Researcher: The target is the stress response translation initiation inhibitor YciH from Planctomycetota: MGNDDWRKLLCPKCHQLKKTCSCKSEPAAPNKSSVVRVGRETKGRRGKGVTIVSDLPLNEGGLAELATTLKSRLGTGGTVKDGRIEIQGDHRDRIVQELEGLGYRVKRAGG

The starting nanobody, numbered sequentially like the target, is: EVQLVESGGGVVQPGGSLRLSCVASRITVSIYAIAWYRQTPGNQRDWLATIYVGDVTRYADSVKGRFTVSRDNAKNTVYLQMNSLRPEDTALYYCRDRFYGYWGQGTLVTVSS

The two are predicted to dock like this:
């Protein structure tokens, strides 16, 4: 098998061999744990505003770690302020999907 | 970088019990969802169980009632307690987090009759 053949055999998502990859067999996460809120805030902001995640049942360390992970996965900026994660831009749908994948029950705020 | 390392596999008789460990580094297991999978030769990995934030758990029908996933946040470790083991539970077992998703070497469980 040539060099290029091995890359074609790898799952682009998890980088394991496609024949052994289980990325598709995991079911959707239940929406039964803590309720969190995802909303959008544009007041005093230009462009798409920010996406706000609130009511997370995490201490400051957990909030910072989750914020870092979300910023990295979304390729955007953000911060933690007053127990809330703020992500630059309108990423509500994707953030809801990621949080539901962790097991949170997500309520969209506003609207 | 982020690593999840499985251990605790071995050889047990049918009806026996075994506890697998999944030790994480560079992530805090309590804020992510961690899942267990297993694989037999020639087959894809099968999902078994997931522990979500808030210790909410979900199980595949094939293991429900026999397997229990749990989390020890102080040790940054997720466990899979396997009871009433059967020969068809013989497999290579893996743990995986939702965001980083790379597979490790796994831990082998052999249930011999």
């Amino acid at each position: 098998m040539g060099n290029d053949d091995w890359r074609k055999l790898l799952c682009p998502k998890c980088h394991q061999l496609k024949k052994t990859c289980s990325c598709k067999s995991e079911p959707a996460a239940p929406n039964k744990s803590s309720v969190v809120r995802v909303g959008r805030e544009t007041k005093g902001r230009r462009g798409k505003g920010v996406t706000i995640v609130s009511d997370l049942p995490l201490n400051e360390g957990g909030l910072a770690e989750l914020a870092t992970t979300l910023k990295s996965r979304l390729g955007t900026g953000g911060t933690v302020k007053d127990g809330r994660i703020e992500i630059q831009g309108d990423h509500r749908d994707r953030i809801v999907q990621e949080l539901e994948g962790l097991g949170y029950r997500v309520k969209r705020a506003g609207g | 970088e982020v690593q999840l390392v499985e251990s605790g596999g071995g050889v047990v008789q049918p009806g026996g019990s075994l506890r697998l460990s999944c030790v994480a580094s560079r992530i805090t297991v309590s804020i992510y969802a961690i899942a267990w999978y297993r694989q037999t030769p020639g087959n894809q990995r099968d999902w078994l169980a997931t522990i979500y934030v808030g210790d909410v758990t979900r199980y595949a029908d094939s293991v429900k009632g026999r397997f229990t996933v749990s989390r020890d946040n102080a040790k940054n470790t997720v466990y899979l307690q396997m009871n009433s083991l059967r020969p068809e539970d013989t497999a290579l077992y893996y743990c995986r987090d939702r965001f980083y998703g790379y597979w490790g070497q796994g831990t082998l469980v052999t249930v011999s009759s």

Modeller: Every structure and effect here is a computer prediction, and none is confirmed by experiment.

Researcher: What do R96I, F99N and Y102S do together in CDR3?

Modeller: Predicted binding is much weaker, and no reliable pose emerges. Binder F99 lies against target T69, R73, E98 and L102, while binder Y102 hydrogen-bonds to target H15. Smaller polar replacements may give up that support, though no single mutation can be blamed.

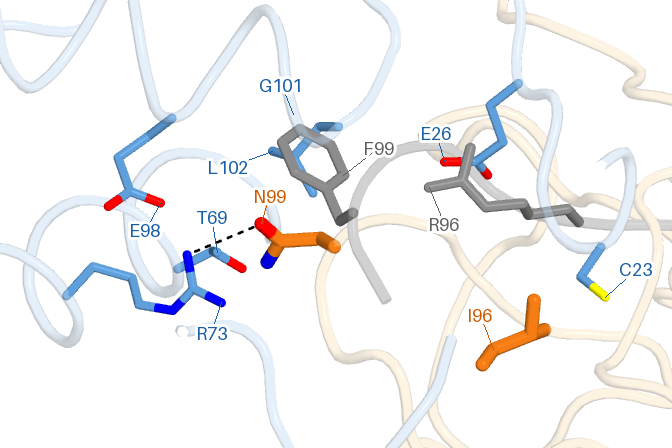
F99N and R96I near target E26, R73 and L102, with old side chains gray, new ones orange and target residues blue. Here and below, any dashes link polar atoms that lie close in one sampled model; the description keeps to bonds found in a majority of the models.

Researcher: And V53L in CDR2?

Modeller: It scores far below the template, with no dependable pose. Valine nestles against target L102, G103 and Y104 and forms a backbone hydrogen bond with L102. Leucine is probably too long for that fit.

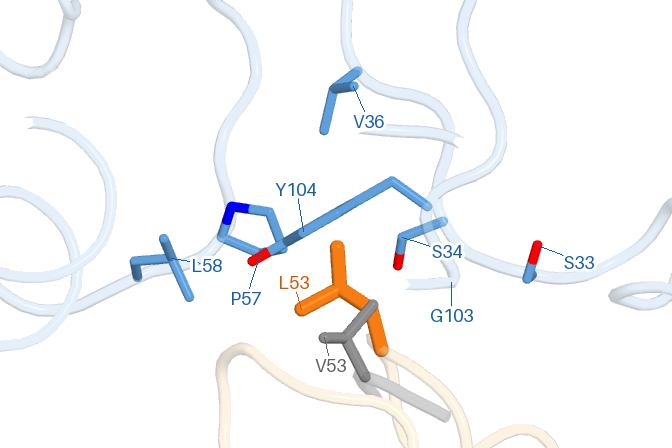
V53L beside target L58, G103 and Y104.

Researcher: How about T28Q and Y32N in CDR1, with Y52L in CDR2?

Modeller: This mutant is far less likely to bind, by the model, and its placement is uncertain. Binder T28 and Y32 hydrogen-bond to target E65, and both tyrosines touch target L102. Removing two rings may strip away too much packing.

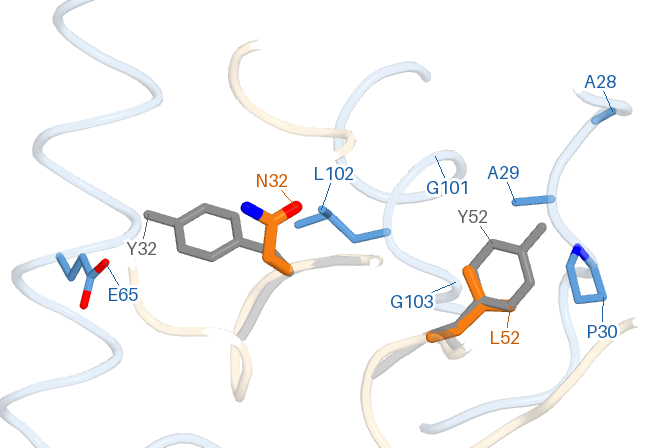
Y52L and Y32N, overlaid on the earlier pose, near target P30, E65 and L102.

Researcher: What happens with G101H in CDR3?

Modeller: Predicted affinity increases, and this becomes the template. Glycine only grazes target C14. Histidine rests against it and hydrogen-bonds to its backbone, while the binder's main chain bonds to target Q16. These gains seem to outweigh binder Y102 losing its packing with target H15.

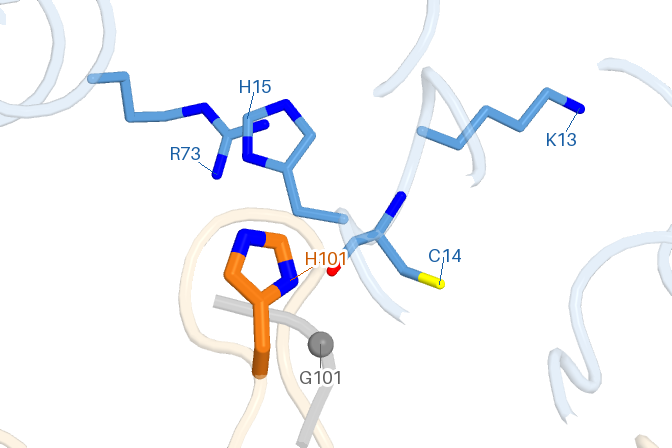
G101H near target C14, H15 and R73.

Researcher: And G54Q in CDR2?

Modeller: It scores above the template and is carried forward with H101. Glycine has no lasting contact, whereas glutamine reaches target S34 and hydrogen-bonds to both its backbone and side chain. A long, neutral polar residue appears to suit this loop.

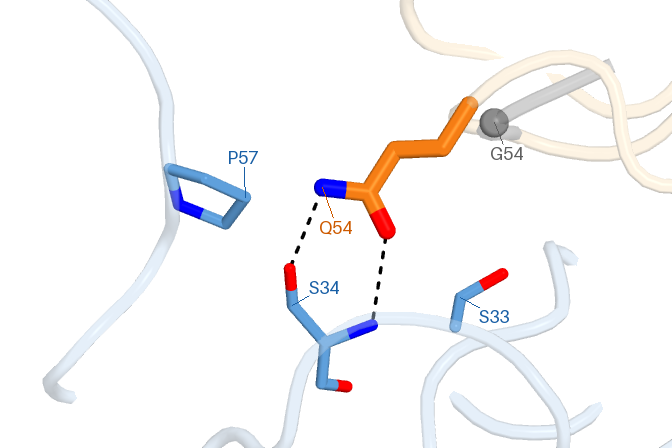
G54Q beside target S33, S34 and P57.

Researcher: What about Y52G, also in CDR2?

Modeller: Predicted affinity decreases sharply, leaving no trustworthy pose. The tyrosine spans target A29, P30, L102 and G103. Glycine has no side chain to bridge those loop and helix residues, which likely explains the drop.

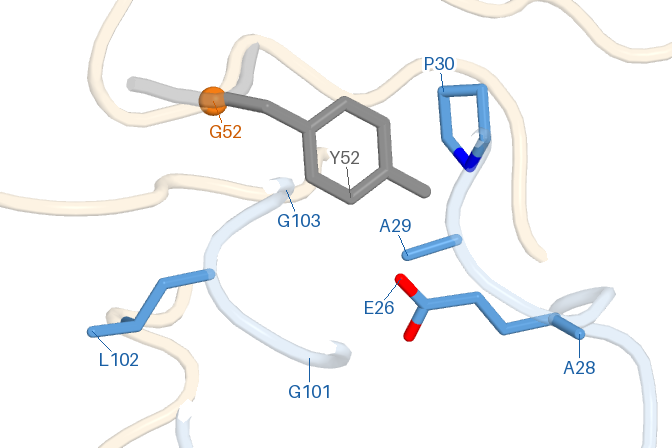
Y52G, overlaid on the earlier pose, near target A29, P30, L102 and G103.

Researcher: Suppose T28H and A35K in CDR1 join V53Y.

Modeller: Predicted binding is far weaker. Histidine keeps the bonds to target E65, lysine gains a salt bridge to target E26, and tyrosine reaches target P57 and L58. However, position 53 stops packing against target L102 and G103, and binder Y37 and Q54 each lose a hydrogen bond. The bulkier residues may disturb the fit.

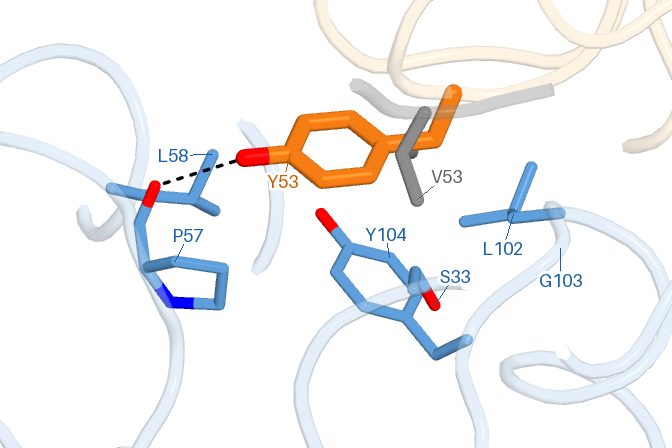
V53Y among target P57, L58, L102 and Y104.

Researcher: Does R98K in CDR3 matter?

Modeller: It scores about level with the template, which stays. Arginine leans on target G101, while lysine forms a salt bridge with target E26. Both are long and positive, so this may be an even trade.

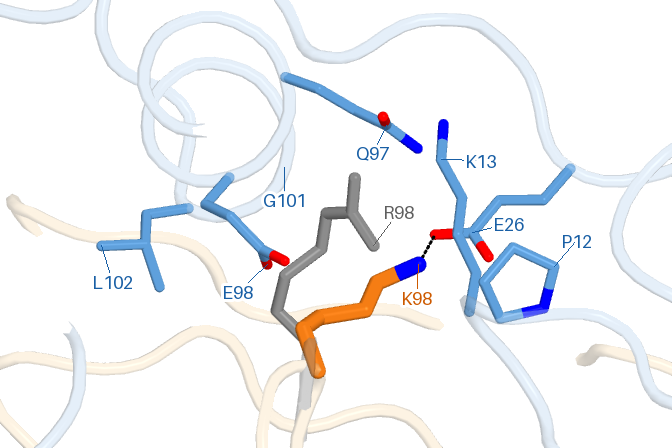
R98K near target E26 and G101.

Researcher: What about Y32F with F99L and Y100L in CDR3?

Modeller: Predicted affinity is essentially unchanged, and the template stays. F32 gives up hydrogen bonds to target E65 and T69 but keeps its packing and adds target L66. L99 retains target E98 and L102, and L100 meets target T69. Nonpolar contact may compensate, as may a new salt bridge from binder R98 to target E26.

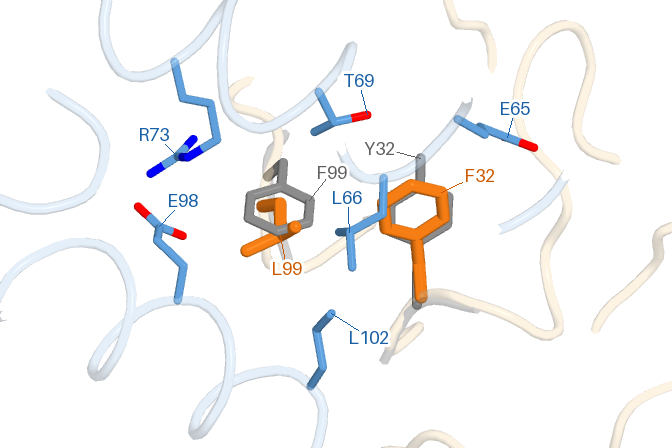
F99L and Y32F near target E65, T69, R73 and L102.

Researcher: And I31E and Y32S in CDR1, plus Y100F?

Modeller: The mutant scores far below the template and has no credible pose. Binder I31 sits against target L58, E65 and L66, so glutamate would put a negative charge near leucines and another acid. Serine also removes the ring at 32. Either could contribute, while binder Y100 hardly reaches the target.

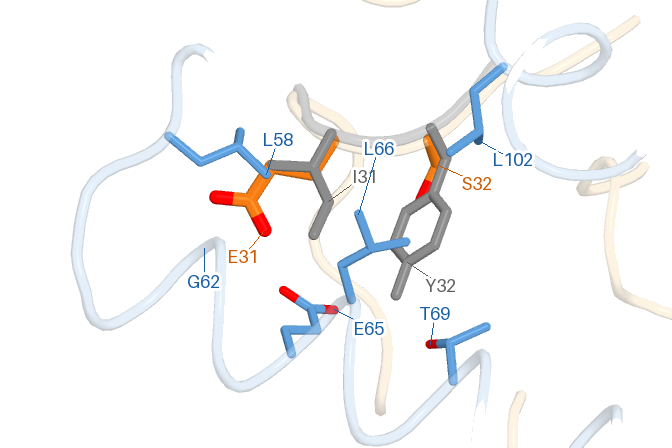
I31E and Y32S near target L58, E65, L66 and T69.

Researcher: How does V53M fare?

Modeller: By the model, it is much less likely to bind. Methionine still touches target G103 and Y104 but loses valine's backbone bonds to target S33 and L102. Binder A33 and Y52 also stop packing on target L102, suggesting that the longer side chain displaces the loop.

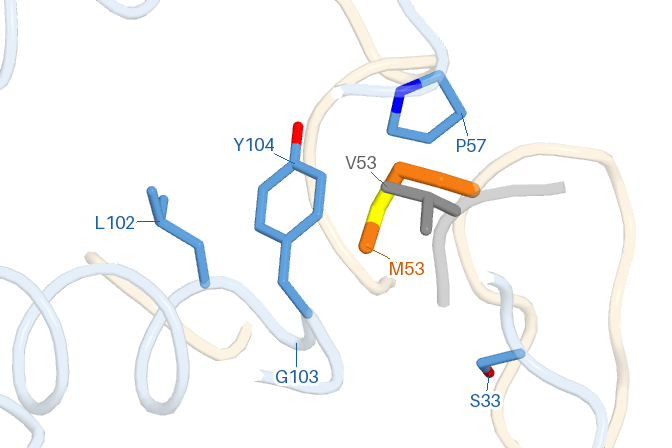
V53M beside target S33, L102, G103 and Y104.

Researcher: What if T28S, R58Q in CDR2 and H101G are combined?

Modeller: Predicted binding is weaker. Serine preserves the bonds to target E65. Glutamine trades arginine's contacts with target A28 and P30 for P27. Glycine removes the histidine, which in this template bonds to target H15. That reversal is a plausible cause, given histidine's earlier benefit, but it is not isolated here.

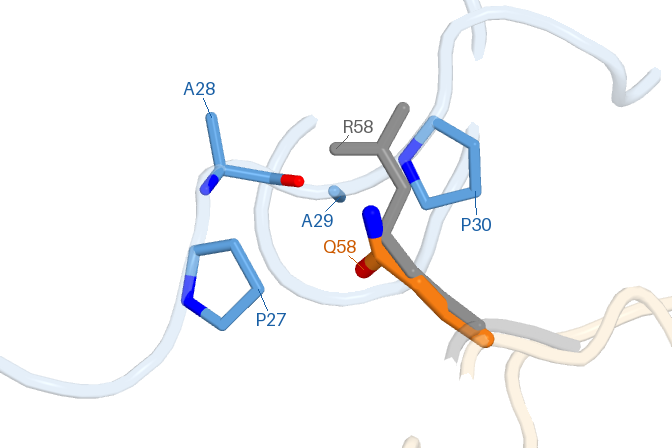
R58Q beside target P27, A28 and P30.

Researcher: And Y32E alone?

Modeller: Predicted affinity decreases greatly. Tyrosine's bonds to target E65 and T69 disappear, and glutamate barely brushes target L102. Binder T28 also loses its backbone bond to target E65. Repulsion between the two glutamates is a likely factor.

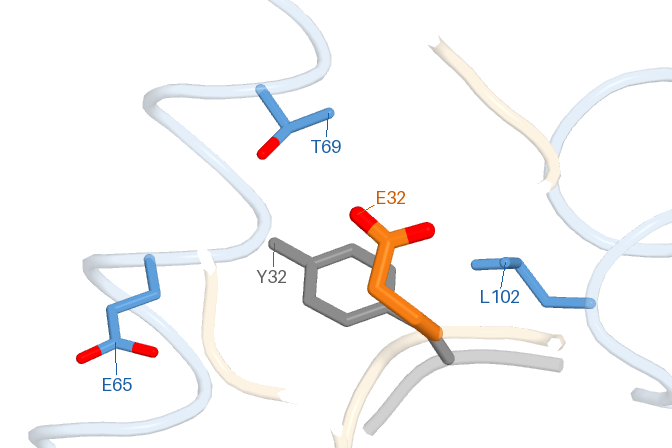
Y32E near target E65, T69 and L102.

Researcher: What does T28V do?

Modeller: It scores far below the template. Valine has nearly threonine's shape but lacks its hydroxyl, and both hydrogen bonds to target E65 give way to simple packing. This suggests that position 28 needs a hydrogen-bond donor.

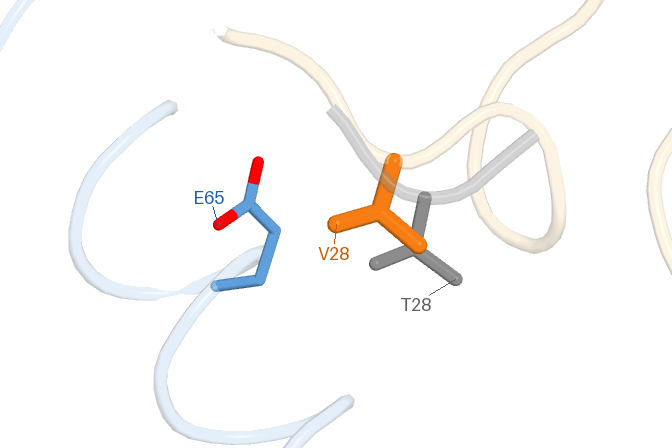
T28V beside target E65.

Researcher: What about V53L on the current template?

Modeller: Predicted binding is again much weaker, with no reliable pose. Valine here has backbone bonds to both target S33 and L102, and the neighbouring Q54 apparently does not make leucine easier to accommodate.

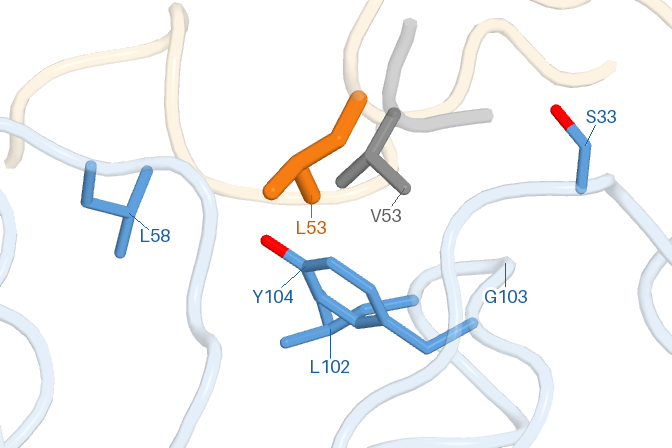
V53L near target S33, L102, G103 and Y104.

Researcher: And I31Y, V56N in CDR2 and R96W?

Modeller: That mutant is far less likely to bind, by the model. Tyrosine exchanges target L66 for G62, asparagine adds a bond to target S33, and tryptophan, like arginine, only skims target C14. Binder V53 and framework W47 lose backbone bonds, but the contacts do not clearly explain so large a drop.

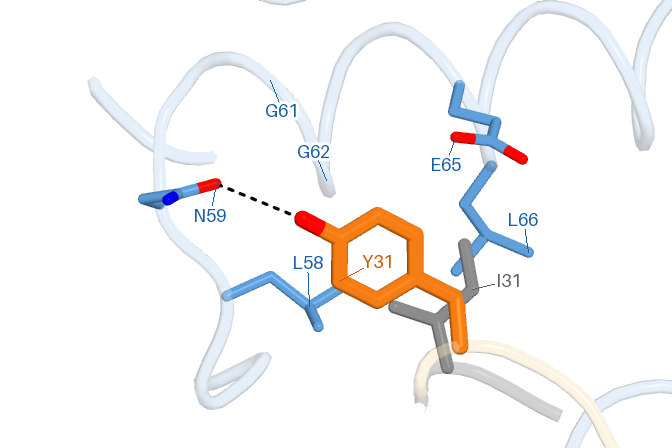
I31Y among target L58, G62, E65 and L66.

Researcher: How about V53W?

Modeller: Predicted affinity decreases steeply, and the pose is unresolved. Tryptophan's double ring probably cannot fit where valine meets target L102, G103 and Y104.

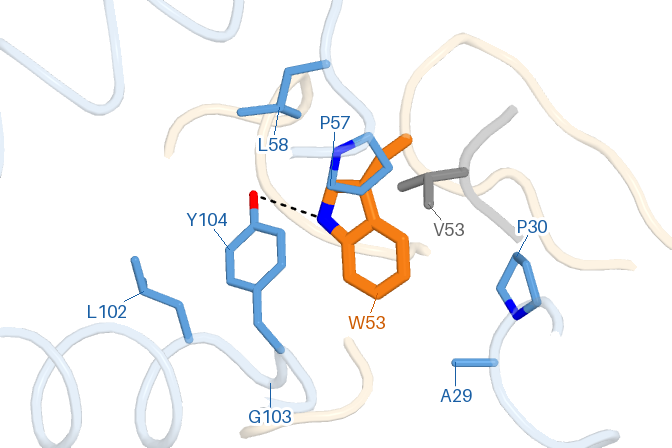
V53W near target L58, L102, G103 and Y104.

Researcher: What do Y32R, R58Q and F99M do together?

Modeller: Predicted binding is stronger, and this becomes the template. R32 forms a salt bridge with target E65 and keeps the bond to target T69. M99 retains phenylalanine's contacts and adds target L66, while Q58 moves from target A28 and P30 to P27. Binder R96 and R98 also gain salt bridges to target E26. Charge pairing and flexible packing may both help, but the credit cannot be divided.

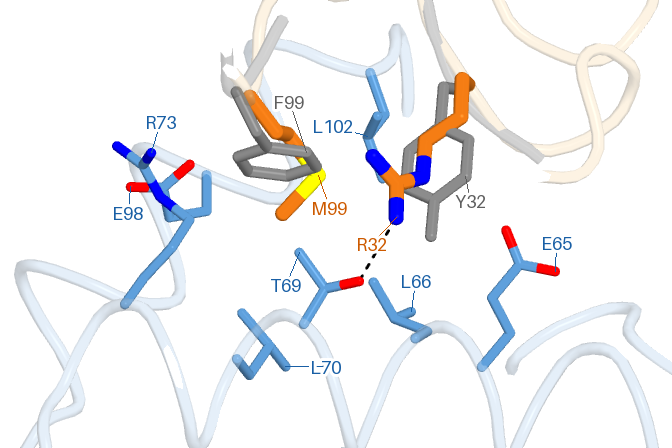
F99M and Y32R near target E65, L66, T69, R73 and L102.

Researcher: Which design is best overall?

Modeller: That one, which carries Y32R, G54Q, R58Q, F99M and G101H. It scores far above the start and has a confidently predicted interface. Its sequence is: EVQLVESGGGVVQPGGSLRLSCVASRITVSIRAIAWYRQTPGNQRDWLATIYVQDVTQYADSVKGRFTVSRDNAKNTVYLQMNSLRPEDTALYYCRDRMYHYWGQGTLVTVSS

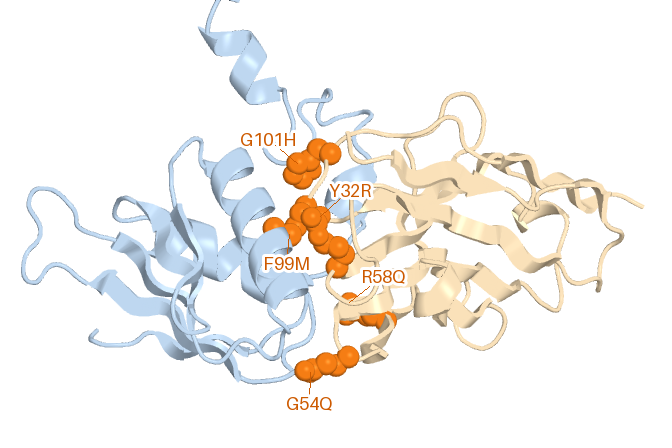
The final complex, with the target pale blue, the binder pale orange and the changed side chains as orange spheres.

Researcher: What does this target want from a binder?

Modeller: The predictions favor a close fit around target L102 and G103, with tyrosine at binder position 52 and compact valine at 53. At target E65, they favor a hydrogen-bond donor at binder 28 and arginine or an aromatic ring at 32. Binder 99 appears to suit a sizeable nonpolar side chain lying between the target's helices.

At the edges, glutamine at binder 54 and histidine at 101 improve predicted binding through added polar contacts, although histidine's partner varies and is finally target R73. Positive residues at binder 96 and 98 complement target E26.

The predictions argue against enlarging binder 53, removing the ring at 52, making 28 nonpolar or placing an acid beside target E65.